User: The target is a DUF2007 domain-containing protein from Bacteroidota: MKDNWVKIYSSVDFYKVEITQAVLKDQEIESVILNKRDSTYLFGEVELYVATDNVLKSKQIISNNDL

The starting antibody Fv, numbered sequentially along its heavy (H:) and light (L:) chains, is: VH: EVQLVESGGGLVQPGGSLRLSCAASGFTFRYAIMNWVRQAPGKGLEWVGEIIGVSKSVTTHYAESVKGRFTISRDDSKNSLYLQMNSLKTEDTAVYYCARERFQYRLDFSATSTFDPWGQGTTVTVSS VL: DIVMTQTPLSLSVTPGQPASISCKSSQSLFSSNGNAYFNWVLQKPGQSPQRLIYELSNRDSGVPDRFSGSGSGTDFTLKISRVEAEDVGVYYCMQTLRLPTFGQGTKLEIK

Computed backbone of the complex, before any changes:
């Protein structure tokens, strides 16, 4: 359910969001990518979501990997 | 301490080839997006290319001035970035820097990307 | 490619005086969320480039508060409120919205 998911990261570059998701996956944290970029006008960002229970852990993992 | 050290520069004749290396330490190299930037003598900075660091796909992008002649590669087991330069021209004469692209984490979403750190550079001279 | 145009290309400043460097981009560097894909890079004499300001206005660690960055749309400014001898070098603006490009650089010297 979307109301249990929190945005923890975003970028205009899909690959940066993908790398962040890979970092979390290596630590067995599920995440969902939502691409809000408009392909015609190239505005908006790609977003990464984790379950609410994983927000603090995910932020720590990202910080520890010095992305 | 995050550190990038370039090597492999030297003197080469036009039409020749040269392979540069960048040794990385102090961060998880396989996650990093890595870039090459060059600086011709007395000139400004020119982006050369990038290589994306995710294990399921490896993607490169190049400046138009080097496309088809330069190839960026990486060896994640050796924490090393490479630049293979073929069909070299005198205008390729420059100091070549490697740089790590940082995402600069923020609460709830990323900062934009930036280059930090930069290596100390290795000099390539293309001359007869 | 996004073209970055700096002015002036050379700046000679008396110590203690302010300095201002402008950079214009060929298209907006802001995402719809307001994130600015704009940076300032400093290359001191004889050194490799180093990050100075990221994401428009954030000073890197160790950068004095006399440095400030600002901008909107396509117009960006780096200001140094009181120039000191250690500030000499070449300042580059840089965008990361697309494939990275740099301005031509502004050489700052002390009179």
């Amino acid at each position: 359910m979307k109301d249990n998911w929190v945005k923890i990261y975003s970028s205009v570059d899909f690959y940066k969001v993908e790398i962040t998701q890979a970092v979390l996956k290596d630590q067995e944290i599920e995440s969902v990518i939502l691409n809000k970029r408009d392909s015609t006008y190239l505005f908006g960002e790609v977003e990464l979501y984790v379950a609410t229970d994983n927000v603090l852990k995910s932020k720590q993992i990202i910080s520890n990997n010095d992305l | 301490e995050v550190q990038l050290v370039e090597s492999g520069g030297g003197l080469v004749q036009p039409g020749g080839s040269l392979r540069l290396s960048c040794a990385a330490s102090g961060f998880t190299f396989r996650y990093a997006i890595m870039n090459w930037v060059r600086q011709a003598p007395g000139k400004g900075l020119e982006w050369v290319g990038e290589i994306i660091g995710v294990s399921k796909s490896v993607t490169t992008h190049y400046a138009e001035s080097v496309k088809g002649r330069f190839t960026i590669s990486r060896d994640d087991s050796k924490n090393s970035l490479y630049l293979q330069m073929n069909s070299l021209k005198t205008e390729d004469t420059a100091v070549y820097y490697c740089a790590r692209e940082r995402f600069q984490y923020r609460l709830d979403f990323s900062a934009t990307s930036t280059f930090d750190p930069w290596g100390q550079g290795t000099t390539v001279t293309v001359s007869s | 490619d996004i073209v970055m145009t700096q002015t002036p290309l050379s700046l000679s400043v008396t110590p203690g005086q302010p300095a201002s460097i402008s950079c214009k981009s060929s298209q907006s560097l802001f995402s719809s969320n307001g994130n600015a894909y704009f940076n300032w890079v400093l290359q001191k004499p004889g050194q490799s480039p180093q990050r100075l300001i990221y994401e428009l206005s954030n000073r890197d660690s160790g950068v004095p508060d006399r440095f400030s960055g600002s901008g909107s749309g396509t117009d960006f400014t780096l200001k140094i409120s009181r120039v000191e001898a250690e500030d000499v070098g070449v300042y580059y603006c840089m965008q990361t919205l697309r494939l990275p490009t740099f301005g031509q650089g502004t050489k700052l010297e002390i009179k």

Reply: Every structure and outcome here is a computed prediction, not a measurement.

User: True or false: H:Phe109Gly, in CDR-H3, would outperform the starting design in binding the target.

Reply: False, it is predicted to underperform. H:Phe109 only grazes target Lys7, Ile8, Tyr9 and Ser10, yet with glycine the antibody has no reliable pose. Such light contacts hardly explain the loss, though glycine may loosen the loop. The starting design remains the parent.

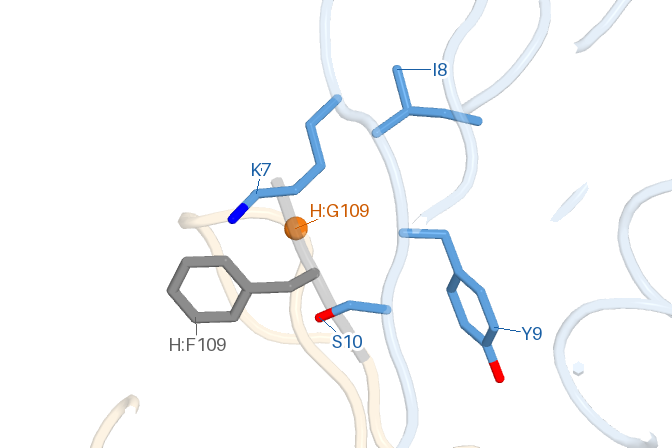
H:Phe109Gly beside target Lys7, Ile8, Tyr9 and Ser10, with the old side chain gray, the new residue orange and the target blue. Only one of the repeated predictions is pictured each time, with dashes for its possible hydrogen bonds; the discussion ignores those that don't recur across predictions.

User: Would L:Asn33Ser, in CDR-L1, be preferred over the parent for engaging the target?

Reply: No, neither is predicted to bind better. The asparagine brushes target Glu45, while the serine forms a hydrogen bond with it. That bond may only repay the cost of taking both groups out of water. The parent stays.

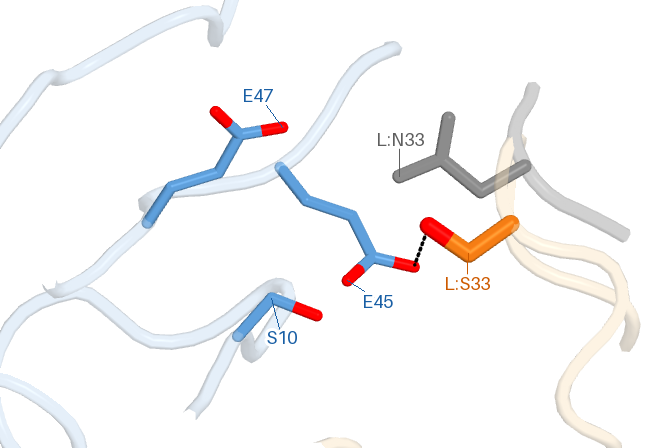
L:Asn33Ser with target Ser10, Glu45 and Glu47.

User: Should I expect H:Phe103Met, in CDR-H3, to boost binding?

Reply: No, expect essentially no change. H:Phe103 rests against target Tyr9, Lys16, Ile19 and Leu67, and its backbone hydrogen-bonds to that of Leu67. Methionine, also hydrophobic, preserves all of this except the Ile19 contact. A close approach between two acids, H:Glu101 and target Asp13, also disappears, but there is no net benefit and the mutation is not kept.

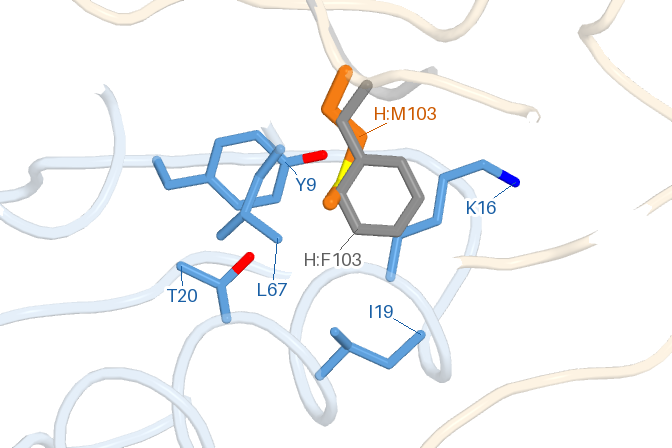
H:Phe103Met among target Tyr9, Lys16, Ile19, Thr20 and Leu67.

User: Which direction does binding move with H:Val54Glu, in CDR-H2?

Reply: Downward, according to the prediction. The valine lightly touches Ile19 on a target helix, and the glutamate candidate cannot be placed with confidence. A carboxylate is plausibly a poor neighbor for that hydrophobic side chain. The valine stays.

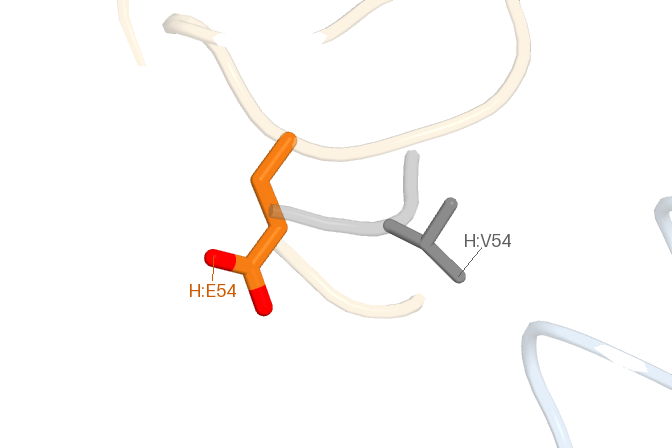
H:Val54Glu, with the parent overlaid on the candidate's pose.

User: Explain whether H:Tyr31Ile, in CDR-H1, gains or loses affinity compared with the parent.

Reply: It loses predicted affinity. H:Tyr31 lies against target Val23 and Leu67 and hydrogen-bonds to Asp26. With isoleucine no dependable pose emerges, probably because it has neither the ring's reach nor its hydroxyl. The tyrosine is retained.

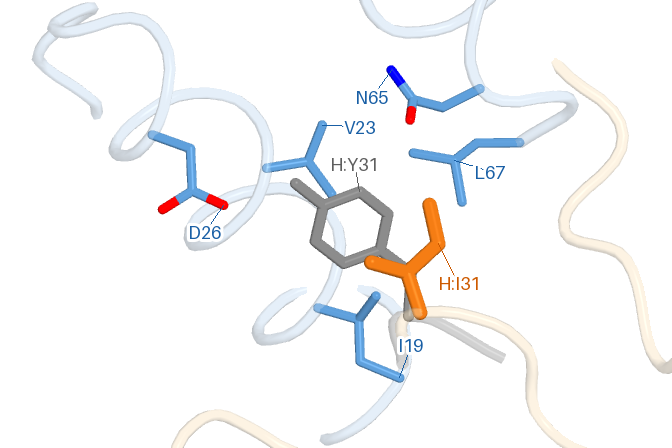
H:Tyr31Ile with target Ile19, Val23, Asp26, Asn65 and Leu67.

User: True or false: L:Asn35Arg, in CDR-L1, would outperform the parent.

Reply: False, it is expected to underperform. L:Asn35 makes only glancing contact with target Glu45. Arginine could in principle pair with that acid, but the modelled complex becomes uncertain. The longer side chain may not fit, since a nearby opposite charge helps only if the geometry allows. The parent is unchanged.

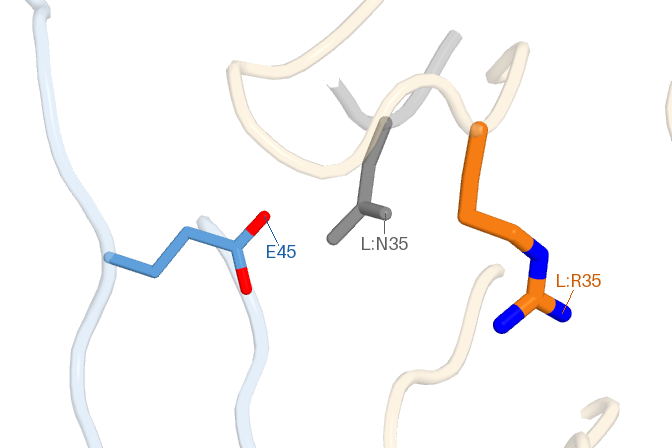
L:Asn35Arg near target Glu45.

User: Would H:Phe103Pro be preferred over the parent?

Reply: No, the parent is predicted to bind better, and it stays. Phenylalanine's hydrophobic contacts and backbone bond to target Leu67 give way to an unreliable pose. Proline has no amide hydrogen and restricts the backbone, and either feature could keep CDR-H3 from pairing with the target's C-terminal end.

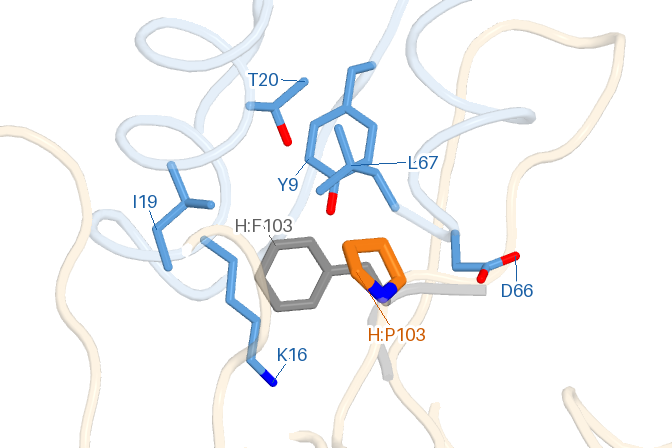
H:Phe103Pro with target Tyr9, Lys16, Ile19, Asp66 and Leu67.

User: Should I expect H:Phe103Gly to boost binding?

Reply: Yes, a large boost is predicted. The ring's contacts vanish, and the backbone hydrogen bond shifts from target Leu67 to Asp66. Elsewhere, H:Arg102 now presses against Asp66, H:Ile52 meets target Ile19, and H:Ala111 forms a backbone bond with Ser10 on a target strand. H:Tyr31 loses touch with Leu67, and H:Glu101 loses its salt bridge to target Lys16.

Since methionine ties and proline does worse, a reasonable inference is that a small, flexible residue lets the loop settle into a better arrangement. This candidate becomes the parent.

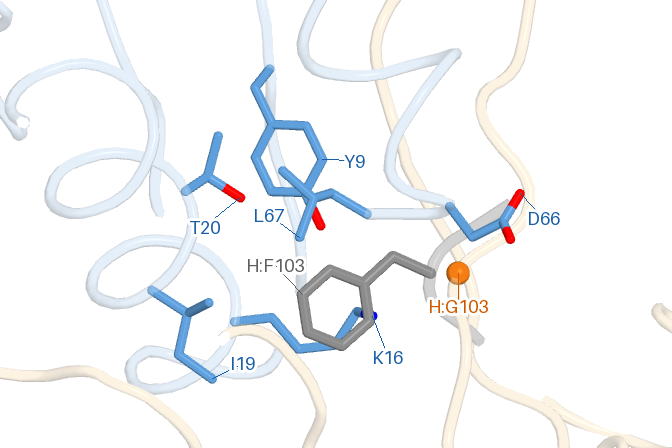
H:Phe103Gly with target Tyr9, Lys16, Ile19, Asp66 and Leu67.

User: Which direction does binding move with L:Phe30Val, in CDR-L1?

Reply: Predicted binding moves downward. Neither residue makes consistent contact with the target, so the interface offers no explanation. The ring may support the shape of its own loop, and the parent keeps it.

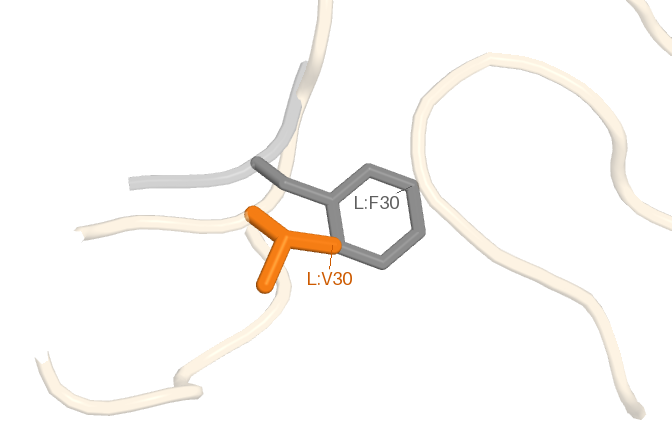
L:Phe30Val in close-up.

User: Explain whether H:Tyr31Glu/H:Ser113Asp, in CDR-H1 and CDR-H3, gains or loses affinity.

Reply: It loses a great deal of predicted affinity. In the parent, H:Tyr31 contacts target Val23 and Asn65 and hydrogen-bonds to Asp26, while H:Ser113 skims target Lys16. The candidate has no trustworthy pose. Replacing a ring with an acid near Asp26 could cost packing and add repulsion, but the two mutations' effects cannot be separated. Neither is kept.

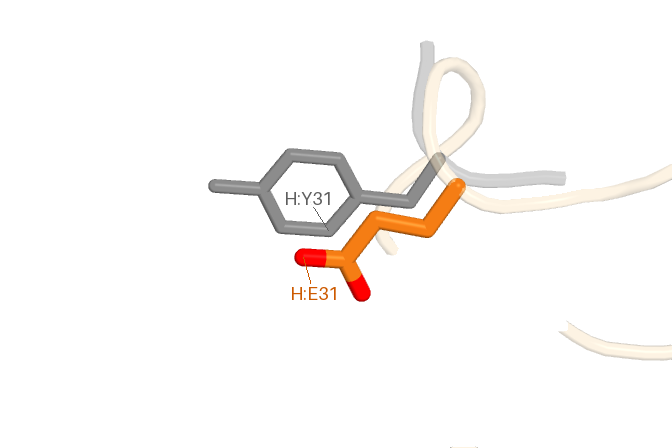
H:Tyr31Glu, with the parent superimposed on the candidate's pose.

User: True or false: H:Phe109Leu would outperform the parent.

Reply: False, it is predicted to underperform. In this parent, H:Phe109 leans on target Ile8 and Lys59 and makes a backbone hydrogen bond with Ser10. Leucine keeps the packing but loses the bond. That loss may outweigh the new packing of L:Ser31 against target Glu45 and a new hydrogen bond from L:Tyr37 to the backbone of target Val12. The parent stands.

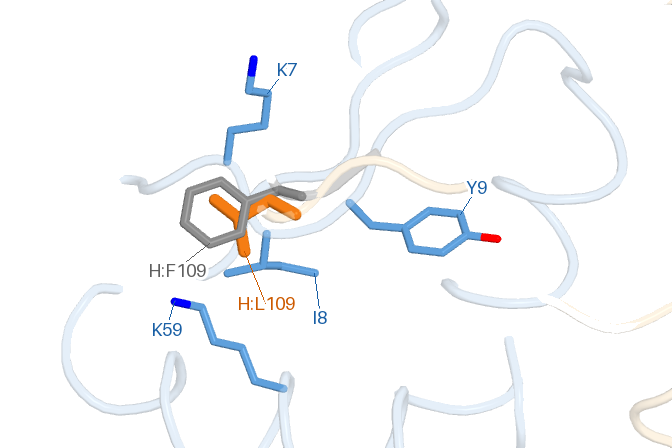
H:Phe109Leu with target Lys7, Ile8, Tyr9 and Lys59.

User: Would L:Ser31Val, in CDR-L1, be preferred over the parent?

Reply: No, the parent is expected to bind better. Serine hydrogen-bonds to target Glu45, whereas valine can only sit against it, probably a poor trade beside a carboxylate.

The interface also shifts elsewhere. H:Ile33 gains contact with target Lys16, H:Arg100 packs against Asp66, and H:Gly103 gains a backbone bond to Leu67. Meanwhile H:Tyr31 loses its bond to target Asp26, H:Val54 its packing with Ala22, and L:Asn33 its packing with Glu45. The serine stays.

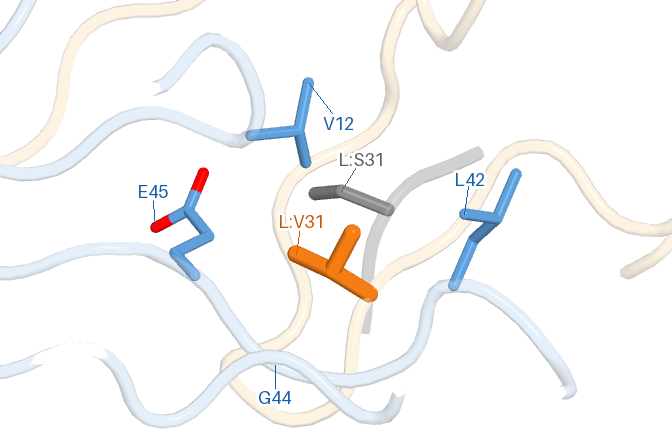
L:Ser31Val with target Val12, Leu42, Gly44 and Glu45.

User: Should I expect H:Arg100Asp, in CDR-H3, to boost binding?

Reply: No, expect a steep decline. H:Arg100 forms a salt bridge with target Asp66, and with aspartate the antibody finds no convincing placement. The charge reversal likely turns an anchoring attraction into repulsion. The mutation is dropped.

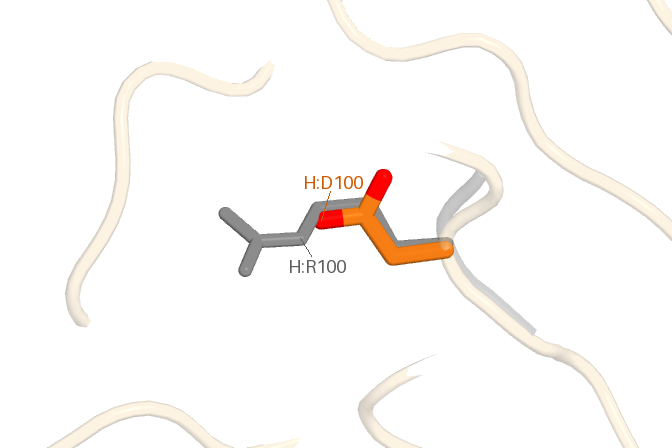
H:Arg100Asp, with the parent laid over the candidate's pose.

User: Which direction does binding move with H:Gly53Lys, in CDR-H2?

Reply: Upward, in the prediction. Lysine, like the glycine before it, only grazes target Ile19, so the effect appears indirect. H:Thr28 gains a hydrogen bond to target Asn65, H:Val54 settles against Glu18, and H:Arg100 adds packing against Asp66. In exchange, target Asp26 loses its salt bridge with H:Arg30 and its hydrogen bond with H:Tyr31, and H:Ile52 leaves Ile19. The contacts do not show why this trade pays off. The candidate becomes the parent.

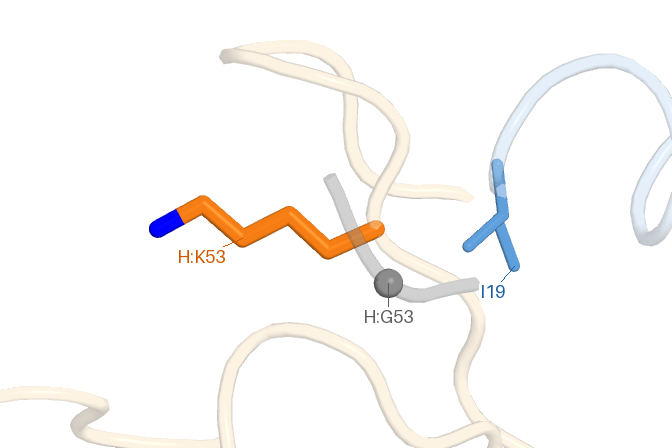
H:Gly53Lys near target Ile19.

User: Explain whether H:Arg102Lys/H:Phe109Gly, both in CDR-H3, gains or loses affinity.

Reply: It gains predicted affinity. H:Lys102 still lies against target Asp66 but lacks arginine's salt bridge. H:Gly109 gives up the ring's contacts with target Lys7, Ile8 and Lys59 while keeping the backbone bond to Ser10. H:Tyr105 now reaches target Ser63, H:Arg100 loses its added packing with Asp66, and L:Tyr37 loses a bond to the Val12 backbone.

Neither mutation can take the credit alone. H:Phe109Gly hurts the starting design, so its effect seems to depend on context, perhaps on whether the loop already pairs with Ser10. Both mutations pass into the new parent.

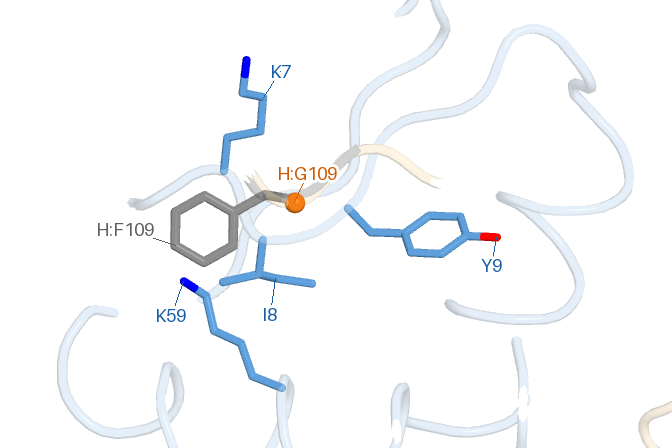
H:Phe109Gly with target Lys7, Ile8, Tyr9 and Lys59.

User: True or false: H:Gly109Thr would outperform the parent.

Reply: False, it is predicted to underperform. Threonine keeps the backbone bond to target Ser10 and adds contact with Lys7, and L:Tyr37 regains its bond to Val12, so the contacts do not account for the decline. A beta-branched residue may strain this loop conformation. The glycine stays.

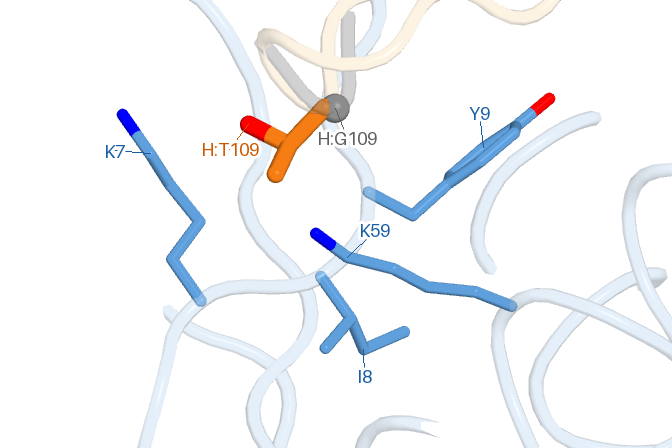
H:Gly109Thr with target Lys7, Ile8, Tyr9 and Lys59.

User: Which design is best overall?

Reply: It is H:Gly53Lys/H:Arg102Lys/H:Phe103Gly/H:Phe109Gly, which is predicted to bind far better than the starting design, although confidence in its modelled interface is only moderate.

Its sequence is: VH: EVQLVESGGGLVQPGGSLRLSCAASGFTFRYAIMNWVRQAPGKGLEWVGEIIKVSKSVTTHYAESVKGRFTISRDDSKNSLYLQMNSLKTEDTAVYYCAREKGQYRLDGSATSTFDPWGQGTTVTVSS VL: DIVMTQTPLSLSVTPGQPASISCKSSQSLFSSNGNAYFNWVLQKPGQSPQRLIYELSNRDSGVPDRFSGSGSGTDFTLKISRVEAEDVGVYYCMQTLRLPTFGQGTKLEIK

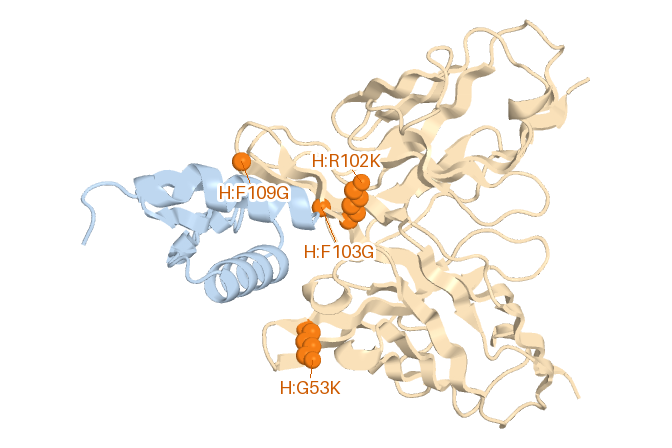
The whole final complex, with the target pale blue, the antibody pale orange and the side chains that differ from the start as orange spheres.

User: What does this target want from a binder?

Reply: The predictions favor a CDR-H3 that pairs with the target backbone to backbone, with H:Gly103 meeting Asp66, and H:Gly109 and H:Ala111 meeting Ser10. Glycine at heavy position 103 gives the clearest gain, while glycine at 109 is favored only alongside the other mutations. The same loop supplies a positive charge, H:Arg100, for target Asp66, and a large aromatic, H:Tyr105, across target Ile8, Tyr9, Lys59, Ile62 and Ser63.

Around that loop, they favor the aromatic H:Tyr31 against target Val23 and Asn65, a small hydrogen-bond donor such as L:Ser31 at target Glu45, and lysine over glycine at heavy position 53. Other modelled contacts are untested by mutation: H:Ile52, H:Thr59 and H:His61 meet target Tyr15, H:Ile33 covers Ile19, and L:Tyr37 and L:Leu97 cover Val12.

The predictions argue against acids at heavy positions 54 and 100, the acidic pair at heavy 31 and 113, proline at heavy 103, and leucine or threonine at heavy 109. They also disfavor isoleucine in place of H:Tyr31, arginine in place of L:Asn35, and valine in place of L:Phe30 or L:Ser31.